The surface that this nanobody covers is made of two helical stretches of its target, a ribonuclease P protein component from Candidatus Woykebacteria, together with the loops beside them. It offers a mixture of polar side chains, nonpolar patches and exposed backbone.

The target's sequence is MLPKDKRLNLKREISRIKKFGRRIESPLFSLLILDSSENPTKIGTITSSKLGGAVERNKARRVLSNLVEKNYGQLPVGVKIVLIAKKMLLESNNEEINAQFNSVLSKIHRRY

The starting nanobody's sequence is QVQLVETGGGLVQPGGSLRLSCTASGFTGNNYALTWYRQAPGKQRELVAVILFSTNEINYTDSVRGRFTISRDNTKNMVYLQMNSLKPEDTAVYYCNVGQSTSWGQGTQVTVSS

A model of the two together, with the target as the first chain:
């Protein structure tokens, strides 16, 4: 799990990130990213009741938390990121999860 | 403990070229980005170029795209920034950073004299 200073307060920040952030989709999760120029880069995760009960939501939260922790050093500096679990995340193995995250990483660093 | 050393800065005329080098040590694995930033006096530090170590994907800020080239030499643990067609607005101290490190090097001064 990331240190507290690298975690978003979703209650306070999610509306602005949804409204002004860039959205990147994958089959396993959605990613929202907002340039903030604030350090350190902060990350939040959303696991909704659409995933199932507490067991499913806790599993999805652990999977996303591990993914974020592993890849923190590859994210841009000064951004706010939210990952939103999709049901297929719970049905995928680690290899597919990592492949999908790498695809999203490439899109995070691209600009139009 | 991450250590970052930037070299290769100098004074050049507009239209000139420089090659910056970054030696980054004190980390393990390949789940890191190496990013070049620059900071002009009185301005915030801004991103210039990035290379992802896991995929070797590269990206640039718009103001340098087509003029600057980031590259990596894995055998020497070095990352380079080739800067061509330099302009006075490229004048800044250039820094590299790896893995969201809070330890910054001293940077290397690039001055484009007009």
């Amino acid at each position: 799990m990331l240190p507290k200073d690298k975690r978003l307060n979703l209650k306070r920040e999610i509306s602005r990130i949804k409204k002004f952030g860039r959205r990147i989709e994958s089959p396993l999760f959605s990613l929202l990213i907002l340039d903030s120029s604030e350090n350190p880069t902060k990350i939040g995760t959303i696991t909704s009741s659409k995933l199932g009960g507490a067991v499913e939501r806790n599993k999805a939260r652990r999977v996303l938390s591990n993914l974020v922790e592993k890849n923190y050093g590859q994210l841009p500096v000064g951004v706010k990121i939210v990952l939103i679990a999709k049901k297929m995340l719970l049905e995928s193995n680690n290899e597919e999860i990592n492949a999908q995250f790498n695809s999203v990483l490439s899109k995070i660093h691209r600009r139009y | 403990q991450v250590q970052l050393v930037e070299t290769g800065g100098g004074l050049v005329q507009p239209g000139g070229s420089l090659r910056l080098s970054c030696t980054a040590s004190g980390f393990t694995g390949n789940n890191y980005a190496l990013t070049w930033y620059r900071q002009a006096p009185g301005k915030q530090r801004e991103l210039v170029a990035v290379i992802l170590f896991s995929t070797n994907e590269i990206n640039y800020t718009d103001s340098v795209r087509g003029r600057f080239t980031i590259s990596r030499d894995n055998t020497k643990n070095m990352v380079y920034l080739q800067m061509n067609s330099l302009k006075p607005e490229d004048t800044a101290v250039y820094y590299c950073n790896v893995g969201q490190s809070t330890s910054w090097g001293q940077g290397t001064q690039v001055t484009v004299s007009s």

Every structure and outcome here is computed, and none rests on a binding measurement. Residues are numbered sequentially along each chain, without an antibody numbering scheme. Each candidate carries one or more replacements in the binder and is compared with the incumbent, the best design up to that point.

With Ala33Gln, is binding to the target tightened or loosened? Greatly loosened, by the look of the prediction. Ala33, in the binder's first binding loop (CDR1), makes a backbone-to-backbone hydrogen bond with the target's Gly73 and rests against its Gln74. With glutamine, no reliable binding pose emerges. Where two backbones come this close, a long polar side chain may be hard to accommodate.

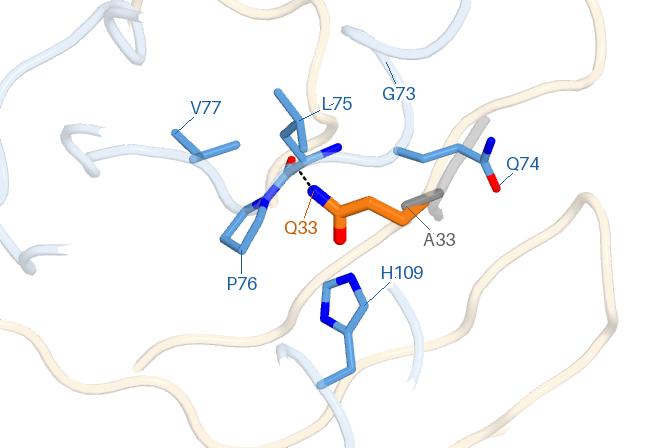
Ala33Gln near target Gly73, Gln74 and His109, with the old side chain gray, the new one orange and the target's residues blue. Throughout, dashed lines are the polar contacts of just the one model drawn; the description keeps to bonds found in a majority of the models.

Is Asn59Gly tolerated without loss of affinity? No, predicted affinity is lost. Asn59, in CDR2, lies against the target's His109, and the glycine candidate cannot be placed with confidence. Glycine removes the side chain and frees the backbone, and either change could matter.

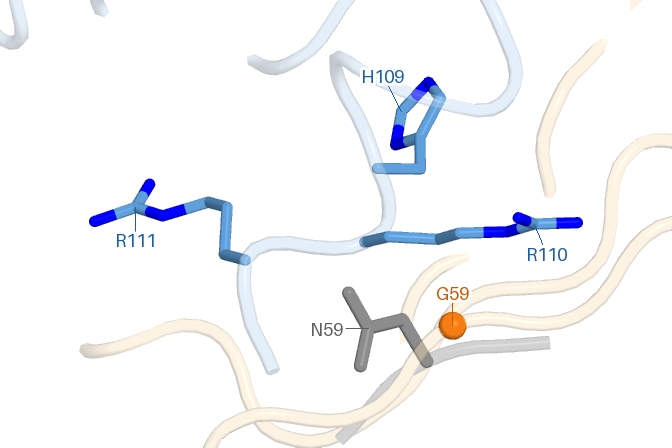
Asn59Gly near target His109, Arg110 and Arg111.

Any binding penalty from Gln100Asn? None; it is a large predicted bonus. In CDR3, Gln100 touches the target's Tyr72 and Val77 and hydrogen-bonds to its backbone at Leu75 and Pro76. Asparagine keeps all this, touches target Gly73, and adds hydrogen bonds to target Thr41 and the Tyr72 backbone. The binder's Thr102 also comes to rest on target Pro40. The shorter amide seems to fit these polar groups more closely, and this candidate becomes the incumbent.

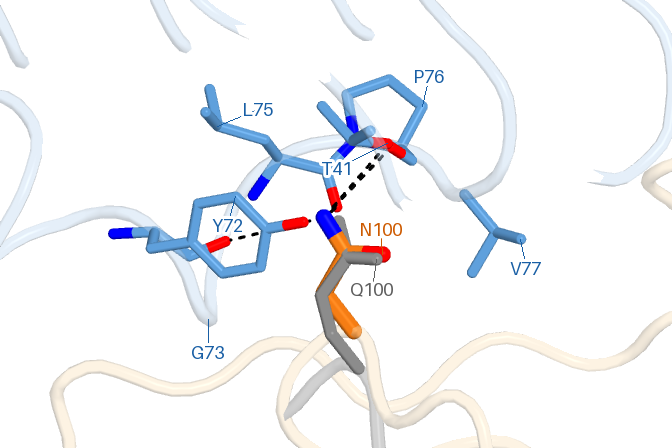
Gln100Asn among target Thr41, Tyr72, Gly73, Leu75, Pro76 and Val77.

Does Gly99Ile tighten binding or loosen it? It loosens it sharply, as modelled. Gly99 in CDR3 only grazes the target's Tyr72 and Gly73, yet isoleucine leaves no credible pose. The loop may need glycine's small size or its freedom to bend.

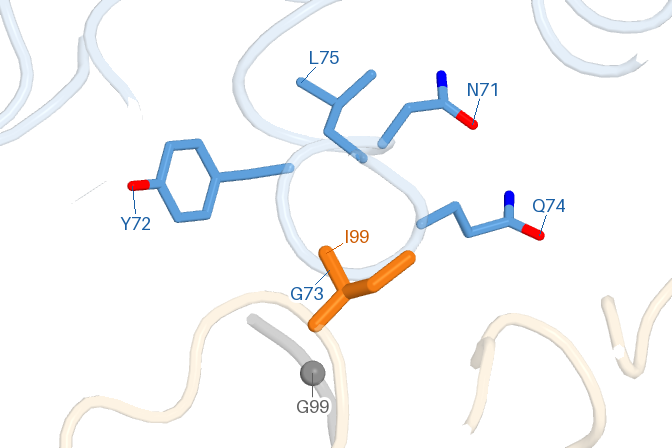
Gly99Ile laid onto the incumbent's pose, near target Tyr72, Gly73 and Gln74.

Is Thr102Glu tolerated without loss of affinity? Yes, with predicted affinity about unchanged. Both side chains at this CDR3 position touch the target's Pro40. Glutamate also brings a negative charge near the target's Asp5, apparently at little cost. With no clear gain, the incumbent stays.

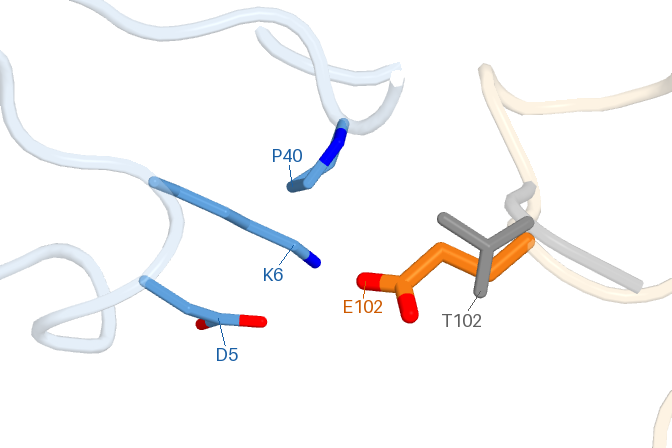
Thr102Glu near target Asp5, Lys6 and Pro40.

Any binding penalty from Phe53Leu? None is predicted, and no bonus either. Both residues merely brush the target's Gln74 from CDR2, so the aromatic ring seems dispensable. Elsewhere, the binder's Tyr32, Ser54 and Thr55 pick up contacts while its Asn59 leaves target His109. Phenylalanine is retained.

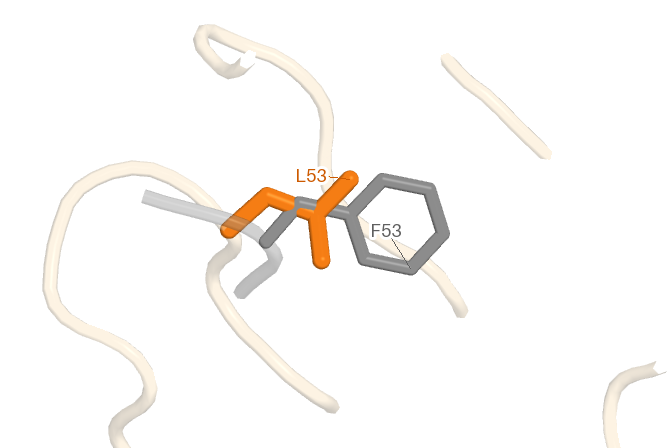
Phe53Leu, with no target residue close enough to be drawn.

With Ala33Lys + Val50Phe + Ser54Leu + Asn97Met, is binding tightened or loosened? Much loosened, the prediction suggests, with no dependable pose. Besides the backbone pairing at Ala33, these replacements put at risk Val50's contact with target His109, Ser54's hydrogen bond to target Gln74 and Asn97's faint touch on target Val77. All four add bulk, so crowding is plausible, but none can be singled out.

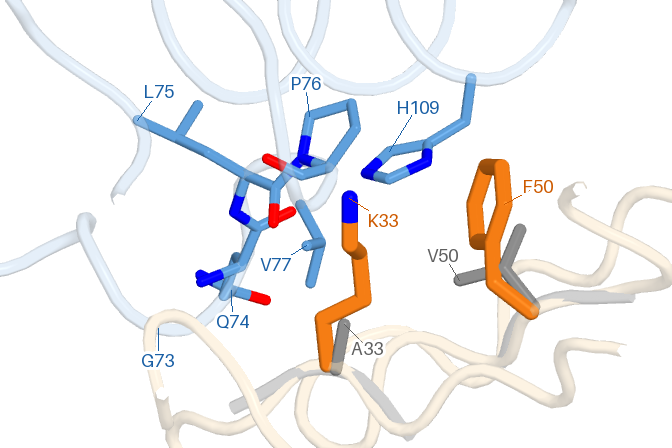
Ala33Lys + Val50Phe laid onto the incumbent's pose, near target Gly73, Gln74 and His109.

Is Asn30Asp + Glu57Asp + Asn100Gln + Thr102Ala tolerated without loss of affinity? No, computed affinity falls. Binder positions 30 and 102 lose their hold, already faint at 30, on target Gln74 and Pro40 respectively. Asp57 keeps a hydrogen bond to target Ser106 but no longer nestles against it, and Gln100 gives up target Gly73 and the bond to the Tyr72 backbone. These small losses may add up, despite a new contact between binder Thr55 and target Asn102.

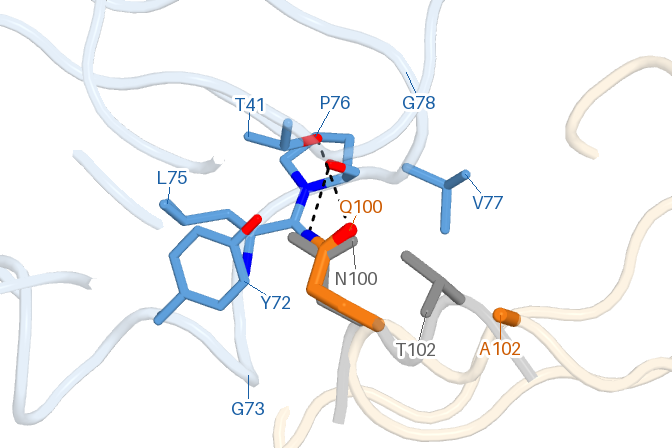
Asn100Gln + Thr102Ala near target Thr41, Tyr72, Leu75, Pro76 and Val77.

Any binding penalty from Ala33Ser? Yes, a heavy one in the prediction. Serine preserves both the backbone bond to target Gly73 and the contact with target Gln74, so the contacts do not explain it. One possibility is that a hydroxyl here is shielded from water without finding a partner.

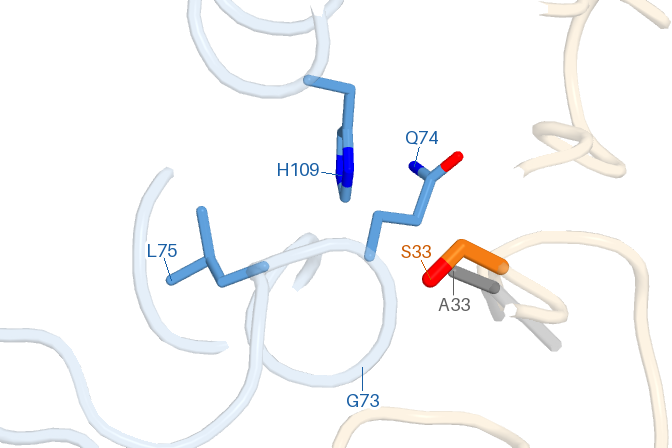
Ala33Ser near target Gly73, Gln74, Leu75 and His109.

With Glu57Tyr, is binding tightened or loosened? Tightened, by the look of the model. Glu57 in CDR2 leans on and hydrogen-bonds to the target's Ser106. Tyrosine also lies against that residue but bonds to its backbone, while the binder's Asn59 trades its contact with target His109 for a hydrogen bond to that residue's backbone. A broad ring with a polar tip may suit this helix surface, and the candidate takes over as incumbent.

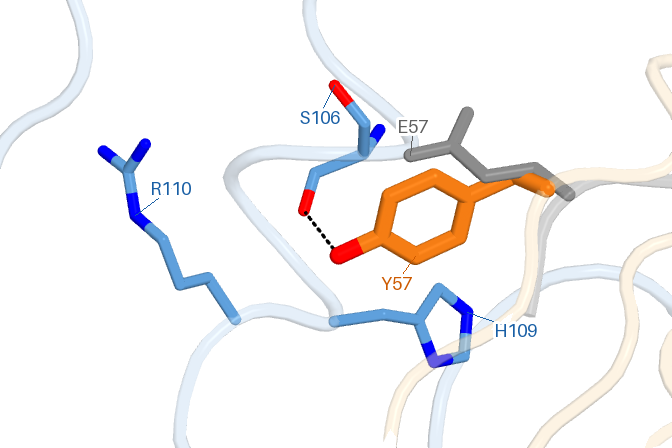
Glu57Tyr near target Ser106, His109 and Arg110.

Is Asn31Gly + Ala33Ile + Leu52Met + Tyr57Leu tolerated without loss of affinity? No, predicted affinity drops steeply and no trustworthy pose remains. In the incumbent, Asn31 touches target Lys70 and Gln74, Ala33 pairs with target Gly73, and Leu52 covers target Leu105 and His109. Leucine at 57 cannot offer tyrosine's hydrogen bond, and isoleucine may crowd position 33, but the blame cannot be divided.

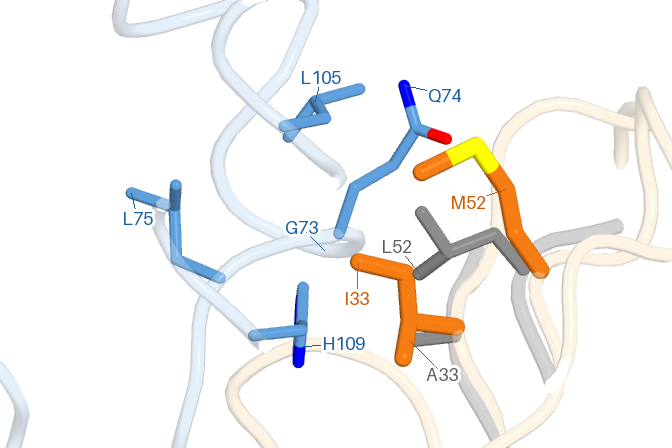
Ala33Ile + Leu52Met laid onto the incumbent's pose, near target Gly73, Gln74, Leu105 and His109.

Any binding penalty from Asn31Gln + Tyr32His + Thr55Ser + Asn100Gly? Yes, a penalty is predicted. Gln31 gains a hydrogen bond to target Gln74 but leaves target Lys70, and His32 stays as peripheral as tyrosine. Ser55 loses target Asn102, and the binder's Leu52 slips off target Leu105. Gly100 forfeits all of asparagine's hydrogen bonds, a likely contributor though not tested alone.

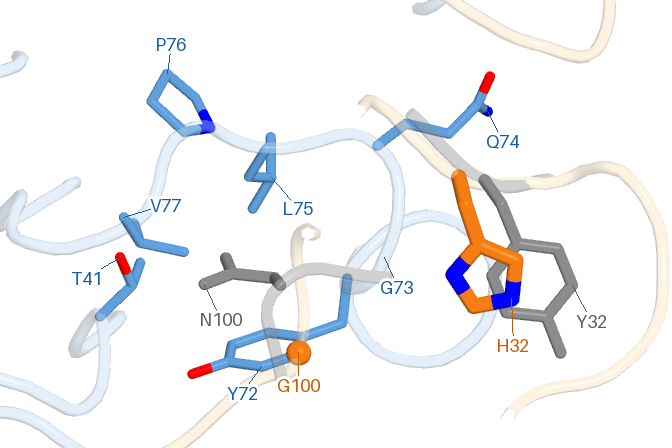
Asn100Gly + Tyr32His near target Thr41, Tyr72, Gly73, Gln74 and Val77.

Does Asn30Asp + Tyr57Asp + Asn100Gln + Thr102Pro tighten binding or loosen it? It loosens it, as computed. Asp30 remains marginal, and Gln100 keeps asparagine's hydrogen bonds, though not its touch on target Gly73. Asp57 bonds to target Ser106 without tyrosine's close contact, and Pro102 leaves target Pro40. The binder's Asn31 also loses target Gln74, and its Asn59 exchanges the bond to target His109 for a touch on Arg110. Thinner packing overall may be the cause.

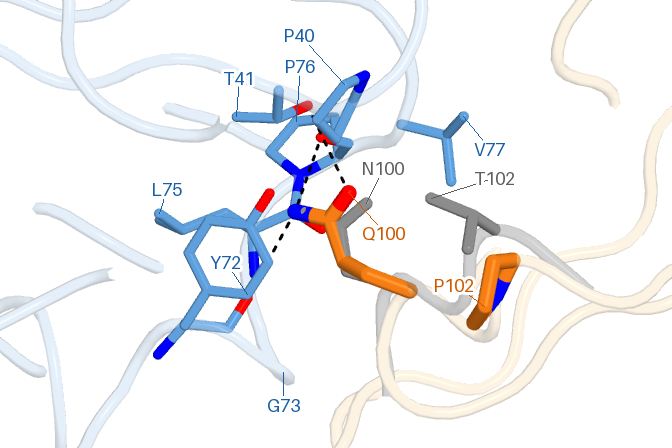
Asn100Gln + Thr102Pro near target Pro40, Thr41, Tyr72 and Val77.

Is Tyr32Gln + Ala33Val + Ile58Lys + Asn100Gln tolerated without loss of affinity? Yes, and predicted affinity even improves, making this the incumbent. Val33 keeps alanine's contacts and also reaches the target's His109, while the binder's framework Arg65 gains a hydrogen bond to the backbone of target Tyr112. Position 32 still only skims the target, and 58 still makes no lasting contact. Gln100 drops target Gly73 and the Tyr72 backbone bond, and binder Thr102 leaves target Pro40. Valine's compact nonpolar reach is an appealing explanation, but it is never tested alone.

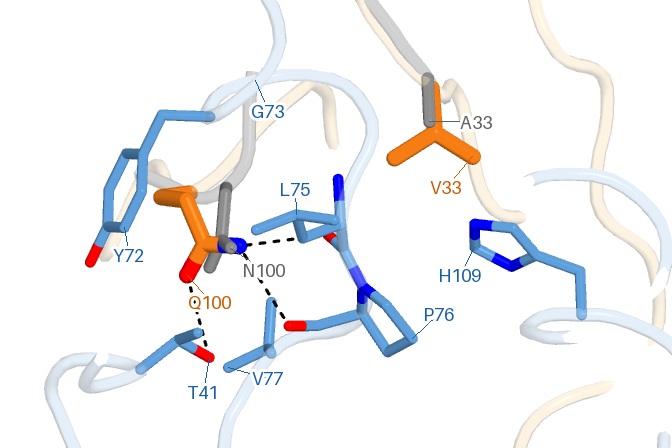
Asn100Gln + Ala33Val near target Thr41, Tyr72, Gly73, Val77 and His109.

Any binding penalty from Asn31Arg? None in the prediction, and no bonus either. Asn31 now hydrogen-bonds to the backbone of target Lys70 and touches target Gln74. Arginine gives up that bond and spreads across target Lys70, Asn71 and Gln74, putting its positive charge near the lysine's. The wider contact may offset these costs, and asparagine stays.

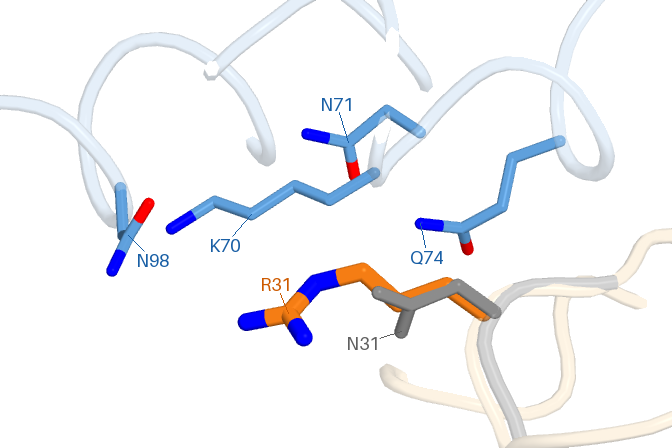
Asn31Arg near target Lys70, Asn71 and Gln74.

With Gln32Ser, is binding tightened or loosened? Greatly loosened, the model indicates. Glutamine hardly meets the target's Gly73 and Gln74, whereas serine forms a hydrogen bond to the Gly73 backbone. However, the binder's Val33 loses target His109. The new bond may come with an unfavorable shift of CDR1, a reminder that an extra hydrogen bond need not help.

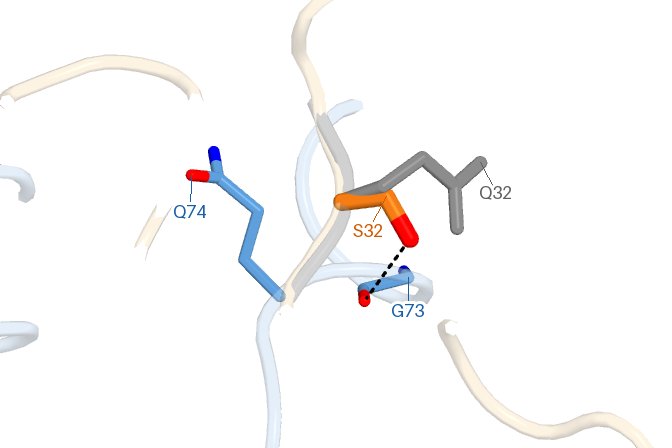
Gln32Ser near target Gly73 and Gln74.

Is Asn31Ser + Val50Leu + Phe53Leu + Ser54Ile tolerated without loss of affinity? No, the predicted loss is large, and no convincing pose is found. Phe53Leu alone was neutral in an earlier design, so suspicion falls on the others. They alter Asn31's link to target Lys70, enlarge Val50 against target His109 and remove the hydroxyl with which Ser54 can bond to target Gln74.

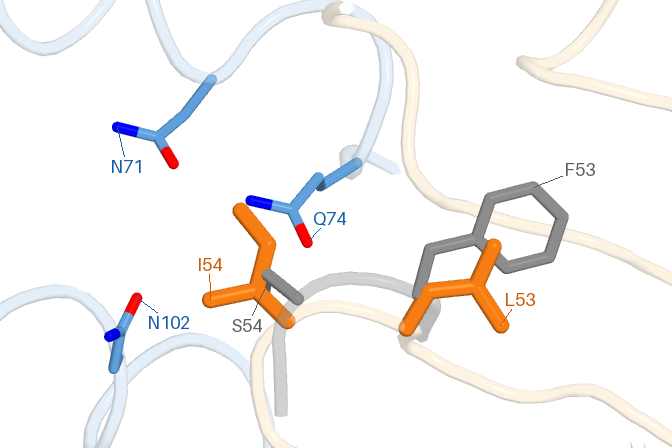
Ser54Ile + Phe53Leu laid onto the incumbent's pose, near target Asn71, Gln74 and Asn102.

Any binding penalty from Ser54Ala + Asn59Tyr + Gly99Asp + Gln100Glu? Yes, a severe one is predicted, with the pose left uncertain. The incumbent's Ser54 bonds to target Gln74, its Asn59 to the backbone of target His109 and Arg110, and its Gln100 to target Thr41, Leu75 and Pro76. Glutamate, unlike glutamine, cannot ordinarily donate hydrogen bonds to backbone carbonyls, and aspartate adds a second charge in place of Gly99. Any of the four could contribute.

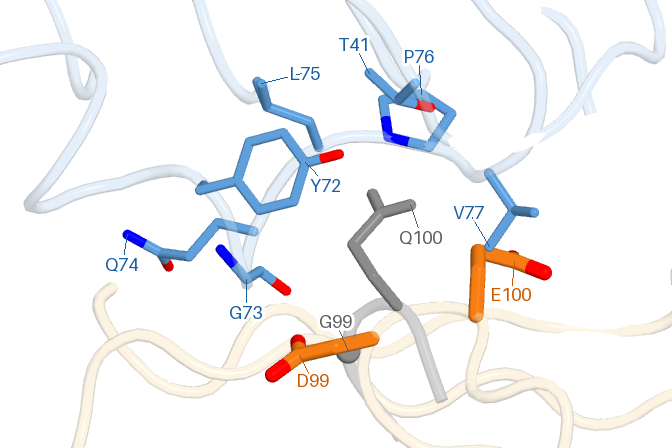
Gln100Glu + Gly99Asp laid onto the incumbent's pose, near target Thr41, Tyr72, Leu75, Pro76 and Val77.

With Asn31Glu + Leu52Phe + Tyr57His + Gly99Pro, is binding tightened or loosened? Much loosened, by the look of the prediction, which settles on no firm pose. The replacements change Asn31 beside target Lys70, enlarge Leu52 against target Leu105 and His109, and shorten Tyr57 over target Ser106 and His109. Proline also restricts the backbone at 99. Their separate effects are unknown.

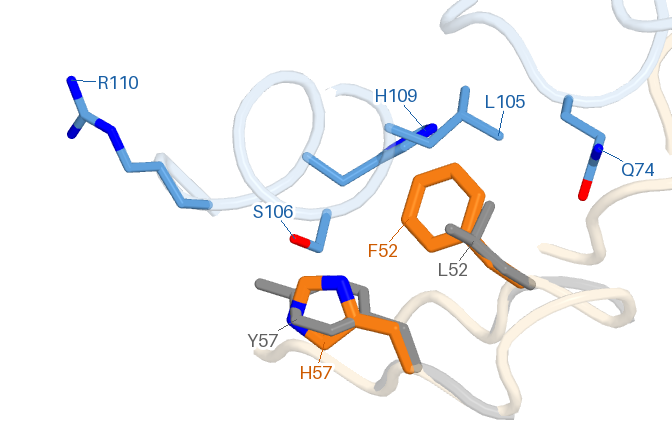
Leu52Phe + Tyr57His laid onto the incumbent's pose, near target Leu105, Ser106 and His109.

The best design overall is the surviving incumbent, whose sequence is QVQLVETGGGLVQPGGSLRLSCTASGFTGNNQVLTWYRQAPGKQRELVAVILFSTNYKNYTDSVRGRFTISRDNTKNMVYLQMNSLKPEDTAVYYCNVGQSTSWGQGTQVTVSS

It differs from the start by Tyr32Gln + Ala33Val + Glu57Tyr + Ile58Lys, position 100 having returned to glutamine. It is predicted to bind far better than the starting nanobody, with a confidently modelled interface.

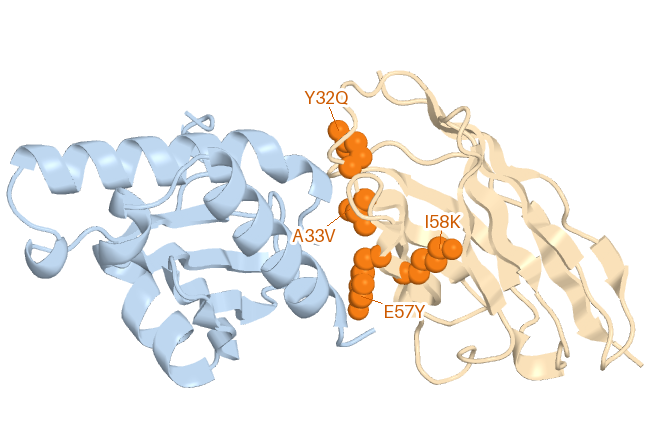
The whole final complex, with the target pale blue, the binder pale orange and the side chains that differ from the start as orange spheres.

Against this target, the predictions favor a binder that hydrogen-bonds to exposed backbone and surrounds the target's His109 with close-fitting side chains. Binder position 33, paired with target Gly73, does best when small and nonpolar, as alanine or valine. Position 100 favors a neutral amide facing target Thr41, Leu75 and Pro76: asparagine wins the only direct comparison, though glutamine serves in the best design. Along the helix bearing target Ser106 and His109, the favored arrangement has tyrosine at binder position 57 and asparagine at 59. Val50, Leu52 and the hydrogen-bonding Ser54 complete that face of the binder, although they are changed only in groups.

The predictions allow some latitude at binder positions 31, 53 and 102. They argue against glutamine or serine at 33, serine at 32 and glycine at 59, and in favor of leaving Gly99 in place, since even a residue with little target contact can matter greatly.